Nanobody mutations against a Dyadobacter Dabb family protein

An isoleucine sits among polar neighbours on a mostly helical patch of a Dabb family protein from Dyadobacter, offering a hydrophobic side chain to whatever docks there. This protein, possibly one domain of a larger one, is the target, and the binder is a nanobody.

Target sequence: MFVHNVFFWLKDKENEESRKALHAGLETLKGIESIVSVYIGTPASTRRPVIDASYDFAEIMIFDDEAGHDVYQIHPLHTKFVEDCAHLWEKVVIYDVEA

Starting nanobody: QVQLVESGGGLVQAGGSLRLSCAASGRTYNLPIMGWFRQAPGKEREIVGAINLGRGITYYADSVRGRVTISRDYAQNTVYLQMNSLKPEDTAVYYCAALEETYNPRTGKLKQKLYWGQGTQVTVSS

Here is the predicted structure of the unmutated complex.
Amino acid sequence: MFVHNVFFWLKDKENEESRKALHAGLETLKGIESIVSVYIGTPASTRRPVIDASYDFAEIMIFDDEAGHDVYQIHPLHTKFVEDCAHLWEKVVIYDVEA
Amino acid sequence: QVQLVESGGGLVQAGGSLRLSCAASGRTYNLPIMGWFRQAPGKEREIVGAINLGRGITYYADSVRGRVTISRDYAQNTVYLQMNSLKPEDTAVYYCAALEETYNPRTGKLKQKLYWGQGTQVTVSS
């Protein structure tokens, strides 16, 4: 199992149009056939010193293996998402997990 | 900045085999993934398979699994698609694609660009 965890920091986190645009863009990725499960969300309300709640959106995607993730990356829907939405964020951090 | 040239398409009888080639040139340094897509008339372009150029891990779509193999030649920057047991429904224009990824560690910015070849026709007759 390959888990692709992506965390986004928006340039303007108070801009509701930017937040809606990023969310809608992330939803388009659900059309990519190699995805087993996808979860799109925002930071939970938990606040402990060890918790990094500074991101604005998280995307958690589950694939059967690394090959499924590679298909996701080269898929035209994914490259279109990056083209359309990359201007909205200032930072992206990714943690890929193999289980 | 990356050019992809497919070759090896043509007419083949059902049950036959073809080997497609995709030669990459230009700035090929940061191409982590290459892949093969196909588009039959009146249909959407669909994935056939992909190869991770770092580890050589391959993916194949269910419709072709067991009948195709992707391989690479690093010396020539070329990726191959070997297709066996071809069926009339495999008739399509086959496109090579390459994902270019660049990351600027100073600014933290990530850019991705997908390059396409011109395509090569594969026709499978019954």

Every structure and outcome here comes from computation, and none is backed by an experiment. Residues are numbered sequentially along each chain, without an antibody numbering scheme.

That isoleucine is the target's Ile74. In the starting model, the nanobody's three variable loops and part of its framework share the site. CDR2 meets the target's stretch from Glu66 to Val71, CDR1 and CDR3 flank Ile74, and the framework's Phe37 and Trp116 rest against the target's Pro76. Each trial mutates the baseline, meaning the best nanobody so far.

Trial 1. What does Tyr59Ser do in CDR2? Result: computed binding is about unchanged. The tyrosine lies against the target's Ala67 and Val71, while the much shorter serine reaches only Ala67. The nanobody's Ile33 gains contact with the target's Gln73, which may offset the loss. The baseline stays.

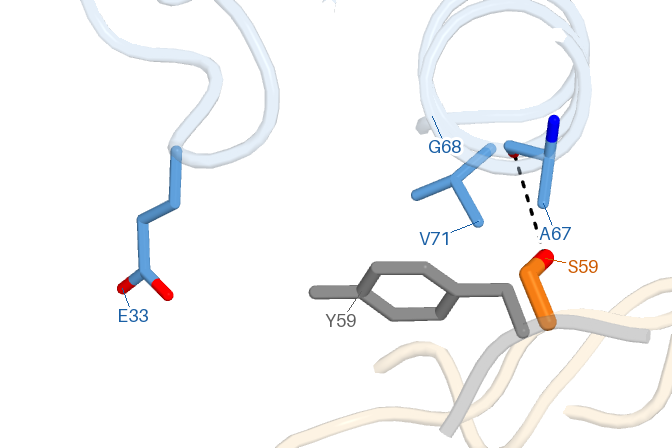
Tyr59Ser near the target's Glu33, Ala67, Gly68 and Val71, with the old side chain gray, the new one orange and target residues blue. These views use one predicted model apiece and draw its polar contacts as dashes; the text counts only contacts that most of the models share.

Trial 2. How does Asn52Asp + Leu99Met, in CDR2 and CDR3, compare? Result: the pair is predicted to bind worse and is dropped. Asn52 donates a hydrogen bond to the target's Asp70, and Leu99 nestles against the target's Gln73 and Ile74. The variant has no reliable pose. Aspartate would set one negative charge against another, a plausible cause, but the methionine may contribute too.

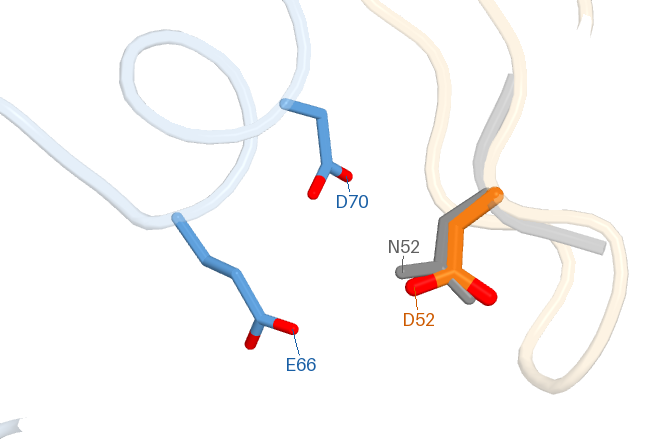
Asn52Asp with the target's Glu66 and Asp70.

Trial 3. Does Ile57Leu in CDR2 make a difference? Result: the predicted effect is neutral, and the baseline stands. Isoleucine touches the target's Ala67, whereas leucine, equal in size but branched farther out, touches the target's Glu66. One small contact seems to substitute for another.

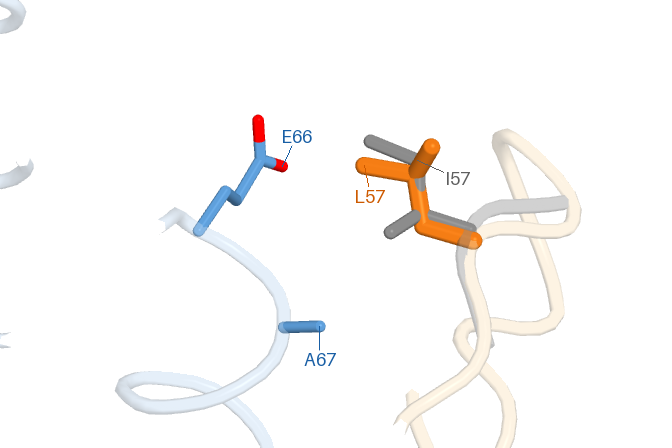
Ile57Leu beside the target's Glu66 and Ala67.

Trial 4. What follows from Ala97Thr at the base of CDR3? Result: the variant is level with the baseline by the score and is not kept. Both side chains only graze the target's Ile74. Elsewhere, the nanobody's Ile33, Phe37 and Asn52 gain contacts, including a hydrogen bond from Asn52 to the target's Glu66. Its Leu99, Gln112 and Leu114 lose their links to the target's Gln73, His78 and Pro76, respectively, so gains and losses appear to cancel.

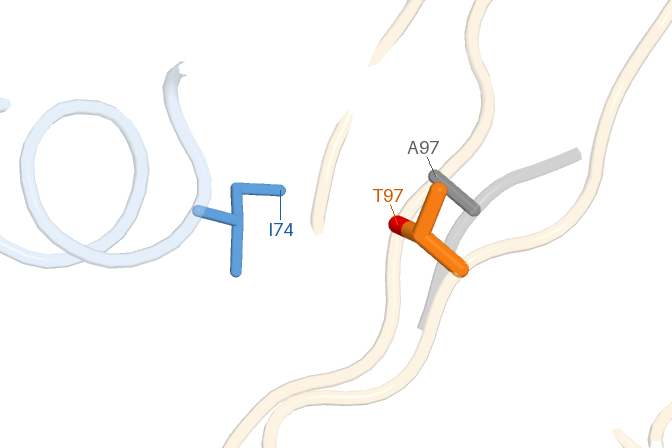
Ala97Thr next to the target's Ile74.

Trial 5. How does Ile33Asn + Asn52Lys, in CDR1 and CDR2, fare? Result: computed binding goes down, so neither is adopted. Ile33 covers the target's Asp70 and Ile74, and Asn52 hydrogen-bonds to that aspartate. The variant cannot be placed with confidence. Lysine's charge should suit Asp70, but its length may not, and asparagine at 33 gives up a hydrophobic surface. Either could be responsible.

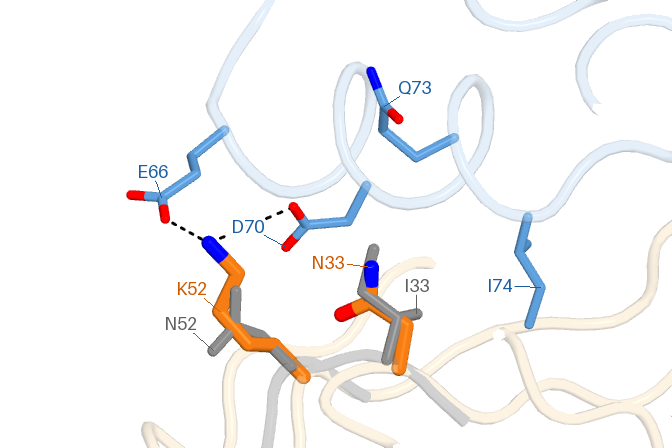
Ile33Asn + Asn52Lys with the target's Glu66, Asp70, Gln73 and Ile74.

Trial 6. What is the effect of Leu114Arg in CDR3? Result: it is computed to be unfavorable, and the baseline stays. Leucine sits against the target's Ile74, Pro76 and Thr79, and arginine yields no dependable pose. A long, charged side chain probably fits poorly on this largely nonpolar surface, which has no acid to pair with it.

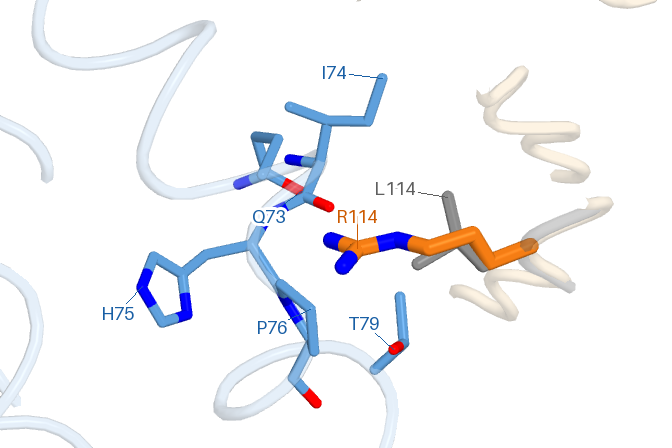
Leu114Arg laid onto the earlier design's pose, with the target's Gln73, Ile74, His75, Pro76 and Thr79.

Trial 7. What is the effect of Leu114Val at the same position? Result: the variant is predicted to bind far better and becomes the baseline. Valine keeps contact with the target's Ile74 but leaves Pro76 and Thr79, and the nanobody's Gln112 loses its hydrogen bond to the target's His78. In exchange, the framework engages more: Phe37 reaches the target's Ile74 and His75, and Ile47 meets the target's Glu33. The shorter hydrophobic side chain may let this whole face settle closer.

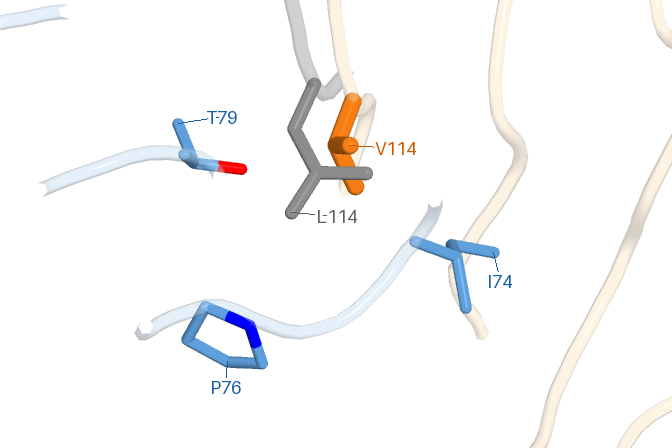
Leu114Val with the target's Ile74, Pro76 and Thr79.

Trial 8. What does Glu101Gln + Lys109Glu do in CDR3? Result: computed binding goes up, and both mutations are carried forward. Glu101 has no lasting partner, but glutamine, whose amide can donate hydrogen bonds, forms one with the target's Gln73. Position 109 stays clear of the target before and after, while the nanobody's Ile57 adds contact with the target's Glu66. The new hydrogen bond is a tempting explanation, though neither mutation is tested alone.

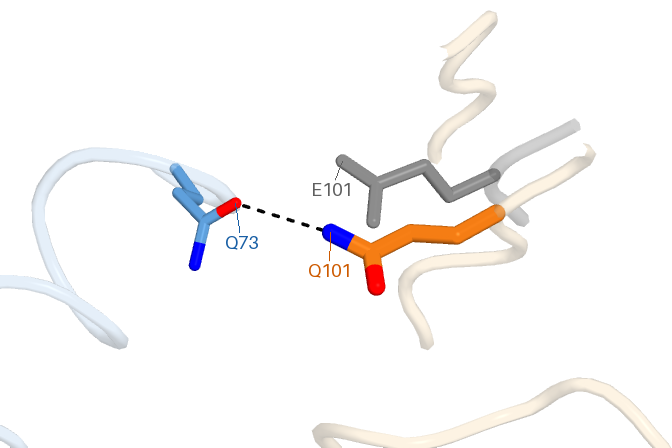
Glu101Gln with the target's Gln73.

Trial 9. How does Ile33Asp + Gly35Phe in CDR1 compare? Result: the predicted effect is strongly negative, and the pair is discarded. Ile33 now spans the target's Asp70, Gln73 and Ile74, while Gly35 just brushes Ile74. No trustworthy pose emerges for the variant. Aspartate would bring like charge toward Asp70, and phenylalanine would put a ring where there was only a hydrogen. Their effects cannot be separated here.

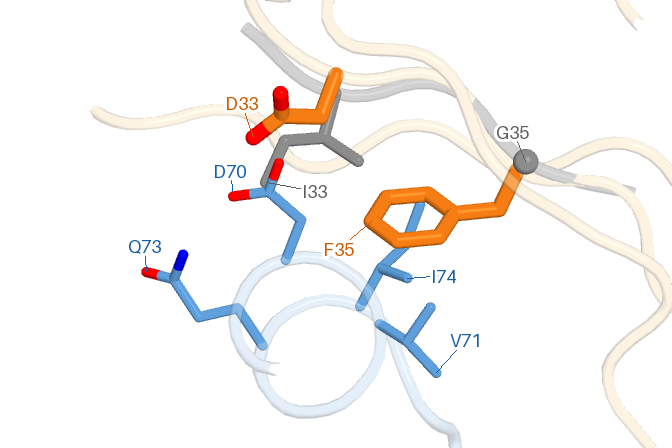
Ile33Asp + Gly35Phe laid onto the earlier design's pose, with the target's Asp70, Val71, Gln73 and Ile74.

Trial 10. What happens with Arg55Asp in CDR2? Result: it is far inferior by the score and is rejected. Arginine lies along the target's Glu66 and forms a salt bridge with it, whereas aspartate places a negative charge close by. The nanobody's Phe37 also loses the target's His75, and its Ile47 loses both packing and a backbone hydrogen bond with the target's Glu33. Gln112 gains contacts with the target's Val82 and the backbone of Gln73, apparently too little to make up for turning attraction into repulsion.

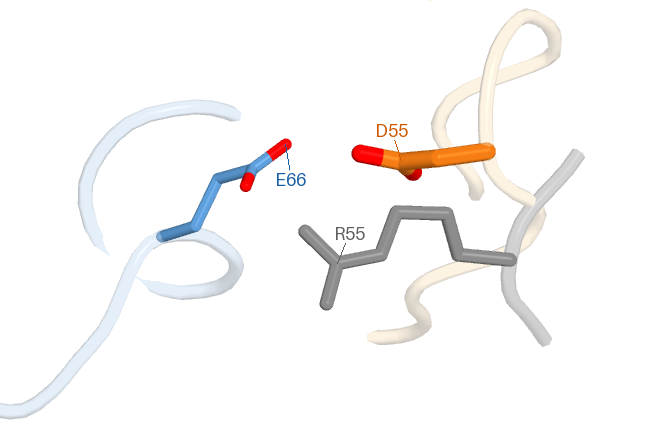
Arg55Asp facing the target's Glu66.

Trial 11. What does Gly35Lys do in CDR1? Result: computed binding goes down sharply, so glycine stays. The glycine only skims the target's Ile74, and the lysine variant has no reliable placement. A residue with so little contact can still matter, probably because it leaves room for the target's side chain.

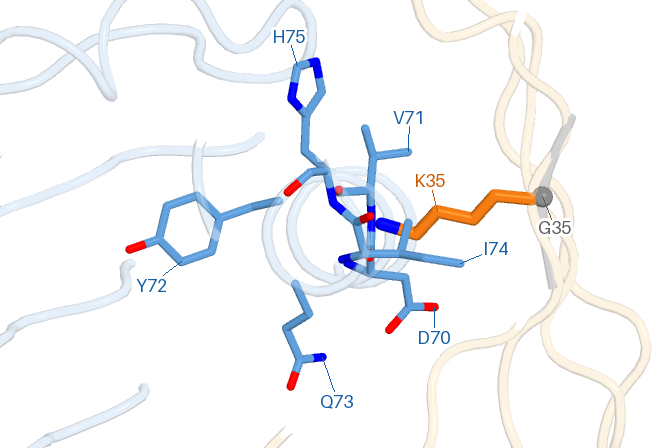
Gly35Lys laid onto the earlier design's pose, with the target's residues from Asp70 to His75.

Trial 12. How does Tyr59Asn fare in CDR2? Result: the variant is predicted to bind far worse and is set aside. In this baseline, the tyrosine spreads across the target's Ser34, Ala67, Gly68 and Val71, and asparagine gives no dependable pose. Serine was tolerated in trial 1, when the ring touched less of the target, so the interface may since have come to rely on it.

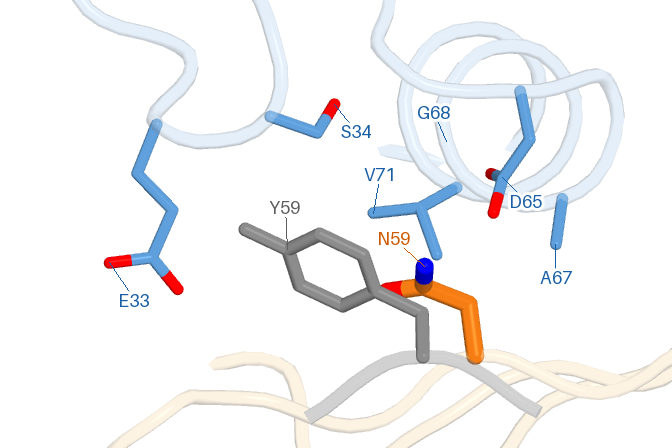
Tyr59Asn near the target's Glu33, Ser34, Ala67, Gly68 and Val71.

Trial 13. How does Tyr59Ile fare? Result: the predicted effect is strongly negative, and tyrosine is retained. Isoleucine is hydrophobic, yet the variant cannot be confidently docked. The small side chains of the target's Ser34 and Ala67, together with Gly68, present a shallow surface that a flat ring may cover better than a branched chain.

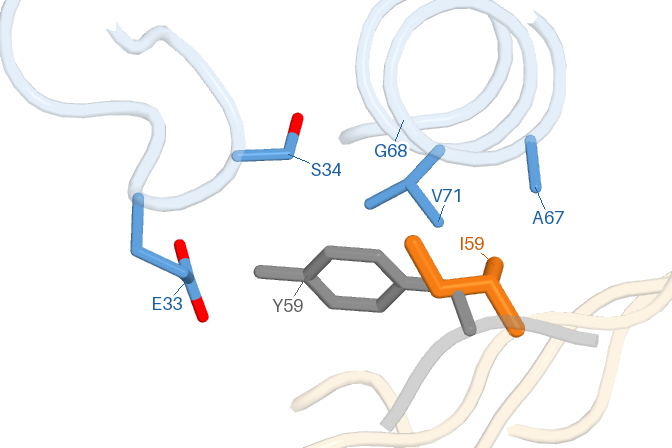
Tyr59Ile near the target's Glu33, Ser34, Ala67, Gly68 and Val71.

Trial 14. What follows from Gly35Asp in CDR1? Result: it is computed to be highly unfavorable and is not kept. Glycine's light touch on the target's Ile74 gives way to an uncertain pose. Since aspartate and lysine both do badly, the sign of the charge is unlikely to be the issue. Crowding, or burying any charge beside Ile74, would account for both.

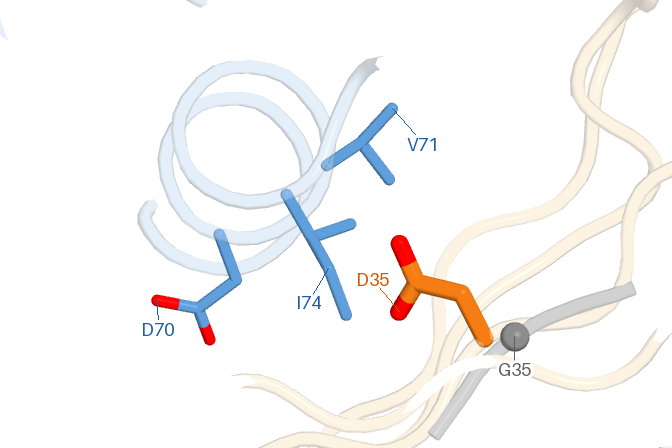
Gly35Asp with the target's Asp70, Val71 and Ile74.

Trial 15. What does Tyr59Val do in CDR2? Result: the variant is far inferior by the score, leaving the baseline unchanged. Again there is no reliable pose. Valine is shorter than isoleucine and presumably no more able to span the target from Ser34 to Val71 as the tyrosine does.

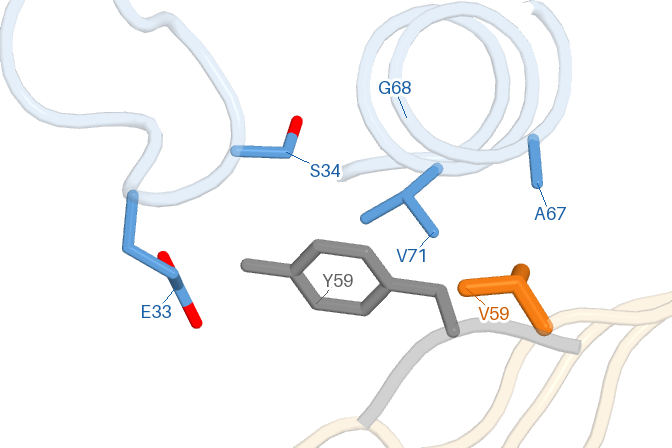
Tyr59Val near the target's Glu33, Ser34, Ala67, Gly68 and Val71.

Trial 16. Does Leu110Glu in CDR3 make a difference? Result: computed binding goes up, and this variant becomes the baseline. Neither leucine nor glutamate makes a persistent contact with the target, so the contacts do not explain the gain. An indirect effect on the loop's shape is possible.

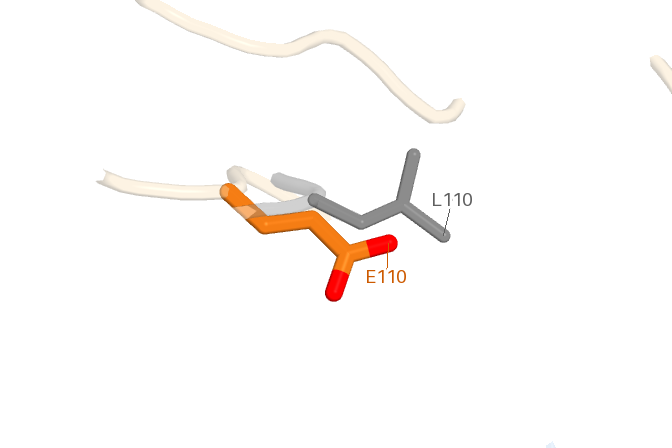
Leu110Glu, with no target residue close enough to be drawn.

Trial 17. How does Arg55Gly + Val114Ala, in CDR2 and CDR3, compare? Result: the pair is predicted to bind far worse and is dropped. Glycine gives up the salt bridge to the target's Glu66, and the nanobody's Ile57 loses that glutamate too. Alanine no longer rests against the target's Ile74 and merely grazes Thr79. Both ends of the interface lose contacts, so neither mutation can be blamed alone.

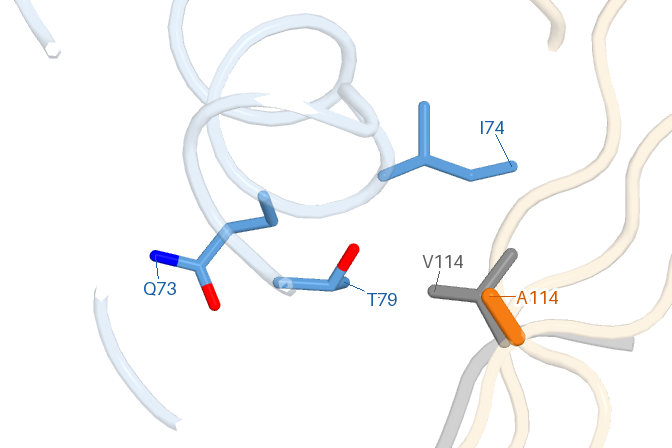
Val114Ala with the target's Gln73, Ile74 and Thr79.

Trial 18. What does Ile57Leu do on the present baseline? Result: computed binding hardly moves, and isoleucine stays. Isoleucine now touches the target's Glu66 and Ala67, while leucine keeps only Glu66. As in trial 3, the exact branching seems to matter little.

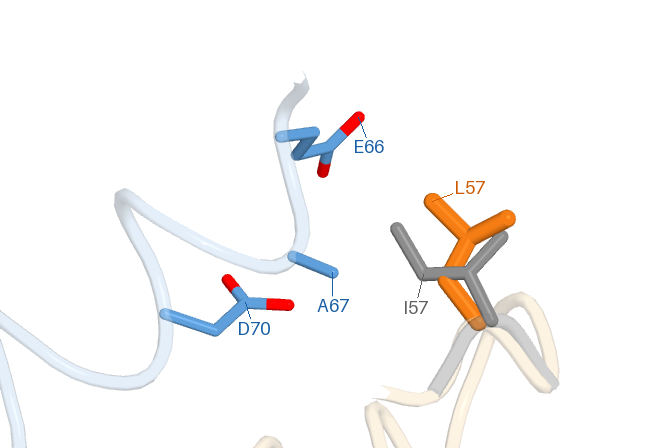
Ile57Leu with the target's Glu66, Ala67 and Asp70.

Trial 19. What happens with Tyr59Leu + Leu99Gly, in CDR2 and CDR3? Result: the predicted effect is strongly negative, so the baseline holds. The variant, which has no trustworthy pose, lacks both the ring that covers the target's Ser34, Ala67, Gly68 and Val71 and the leucine that meets its Gln73 and Ile74. Earlier trials make the loss of tyrosine a likely cause, leaving the share of Leu99Gly unknown.

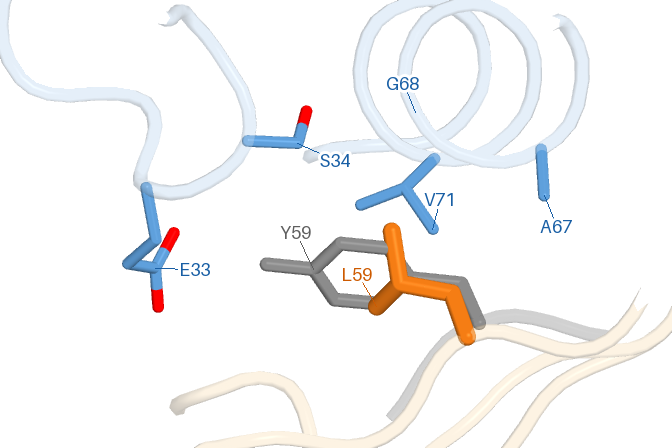
Tyr59Leu near the target's Glu33, Ser34, Ala67, Gly68 and Val71.

The best design overall comes from trial 16 and carries Glu101Gln + Lys109Glu + Leu110Glu + Leu114Val. It is predicted to bind far better than the starting nanobody, with a confidently modelled interface.

Final nanobody: QVQLVESGGGLVQAGGSLRLSCAASGRTYNLPIMGWFRQAPGKEREIVGAINLGRGITYYADSVRGRVTISRDYAQNTVYLQMNSLKPEDTAVYYCAALEQTYNPRTGEEKQKVYWGQGTQVTVSS

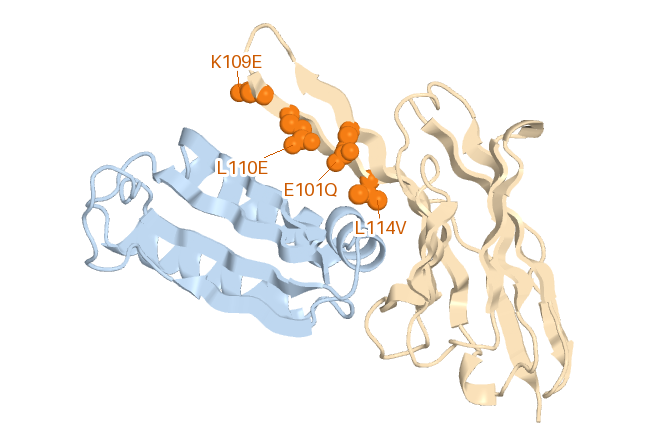
The whole final complex, with the target pale blue, the nanobody pale orange and the side chains that differ from the start as orange spheres.

The predictions favor a close-fitting hydrophobic pocket around the target's Ile74, lined by the nanobody's Ile33, Phe37, Ala97, Leu99 and Val114, with Phe37 and Trp116 against the target's Pro76. Position 114 does best with a compact hydrophobic side chain, valine outranking leucine and leucine outranking arginine. Position 35 favors glycine over every replacement tried.

Around that core, the predictions favor a positive Arg55 opposite the target's Glu66 and a broad Tyr59 ring over the target's Ser34, Ala67, Gly68 and Val71. Neutral amides supply hydrogen bonds, from the nanobody's Asn52 to the target's Asp70 and from its Gln101 and Gln112 to the target's Gln73, although their individual worth is untested. The framework's Ile47 holds the target's Glu33, while its neighbour Glu46 leaves an unresolved like charge there. Position 57 accepts isoleucine or leucine, and glutamate at 110 helps for reasons that remain unclear.

The predictions argue against acidic side chains facing the target's Glu66 and probably Asp70, against charged or bulky ones crowding Ile74, and against giving up the tyrosine once it covers its wider patch.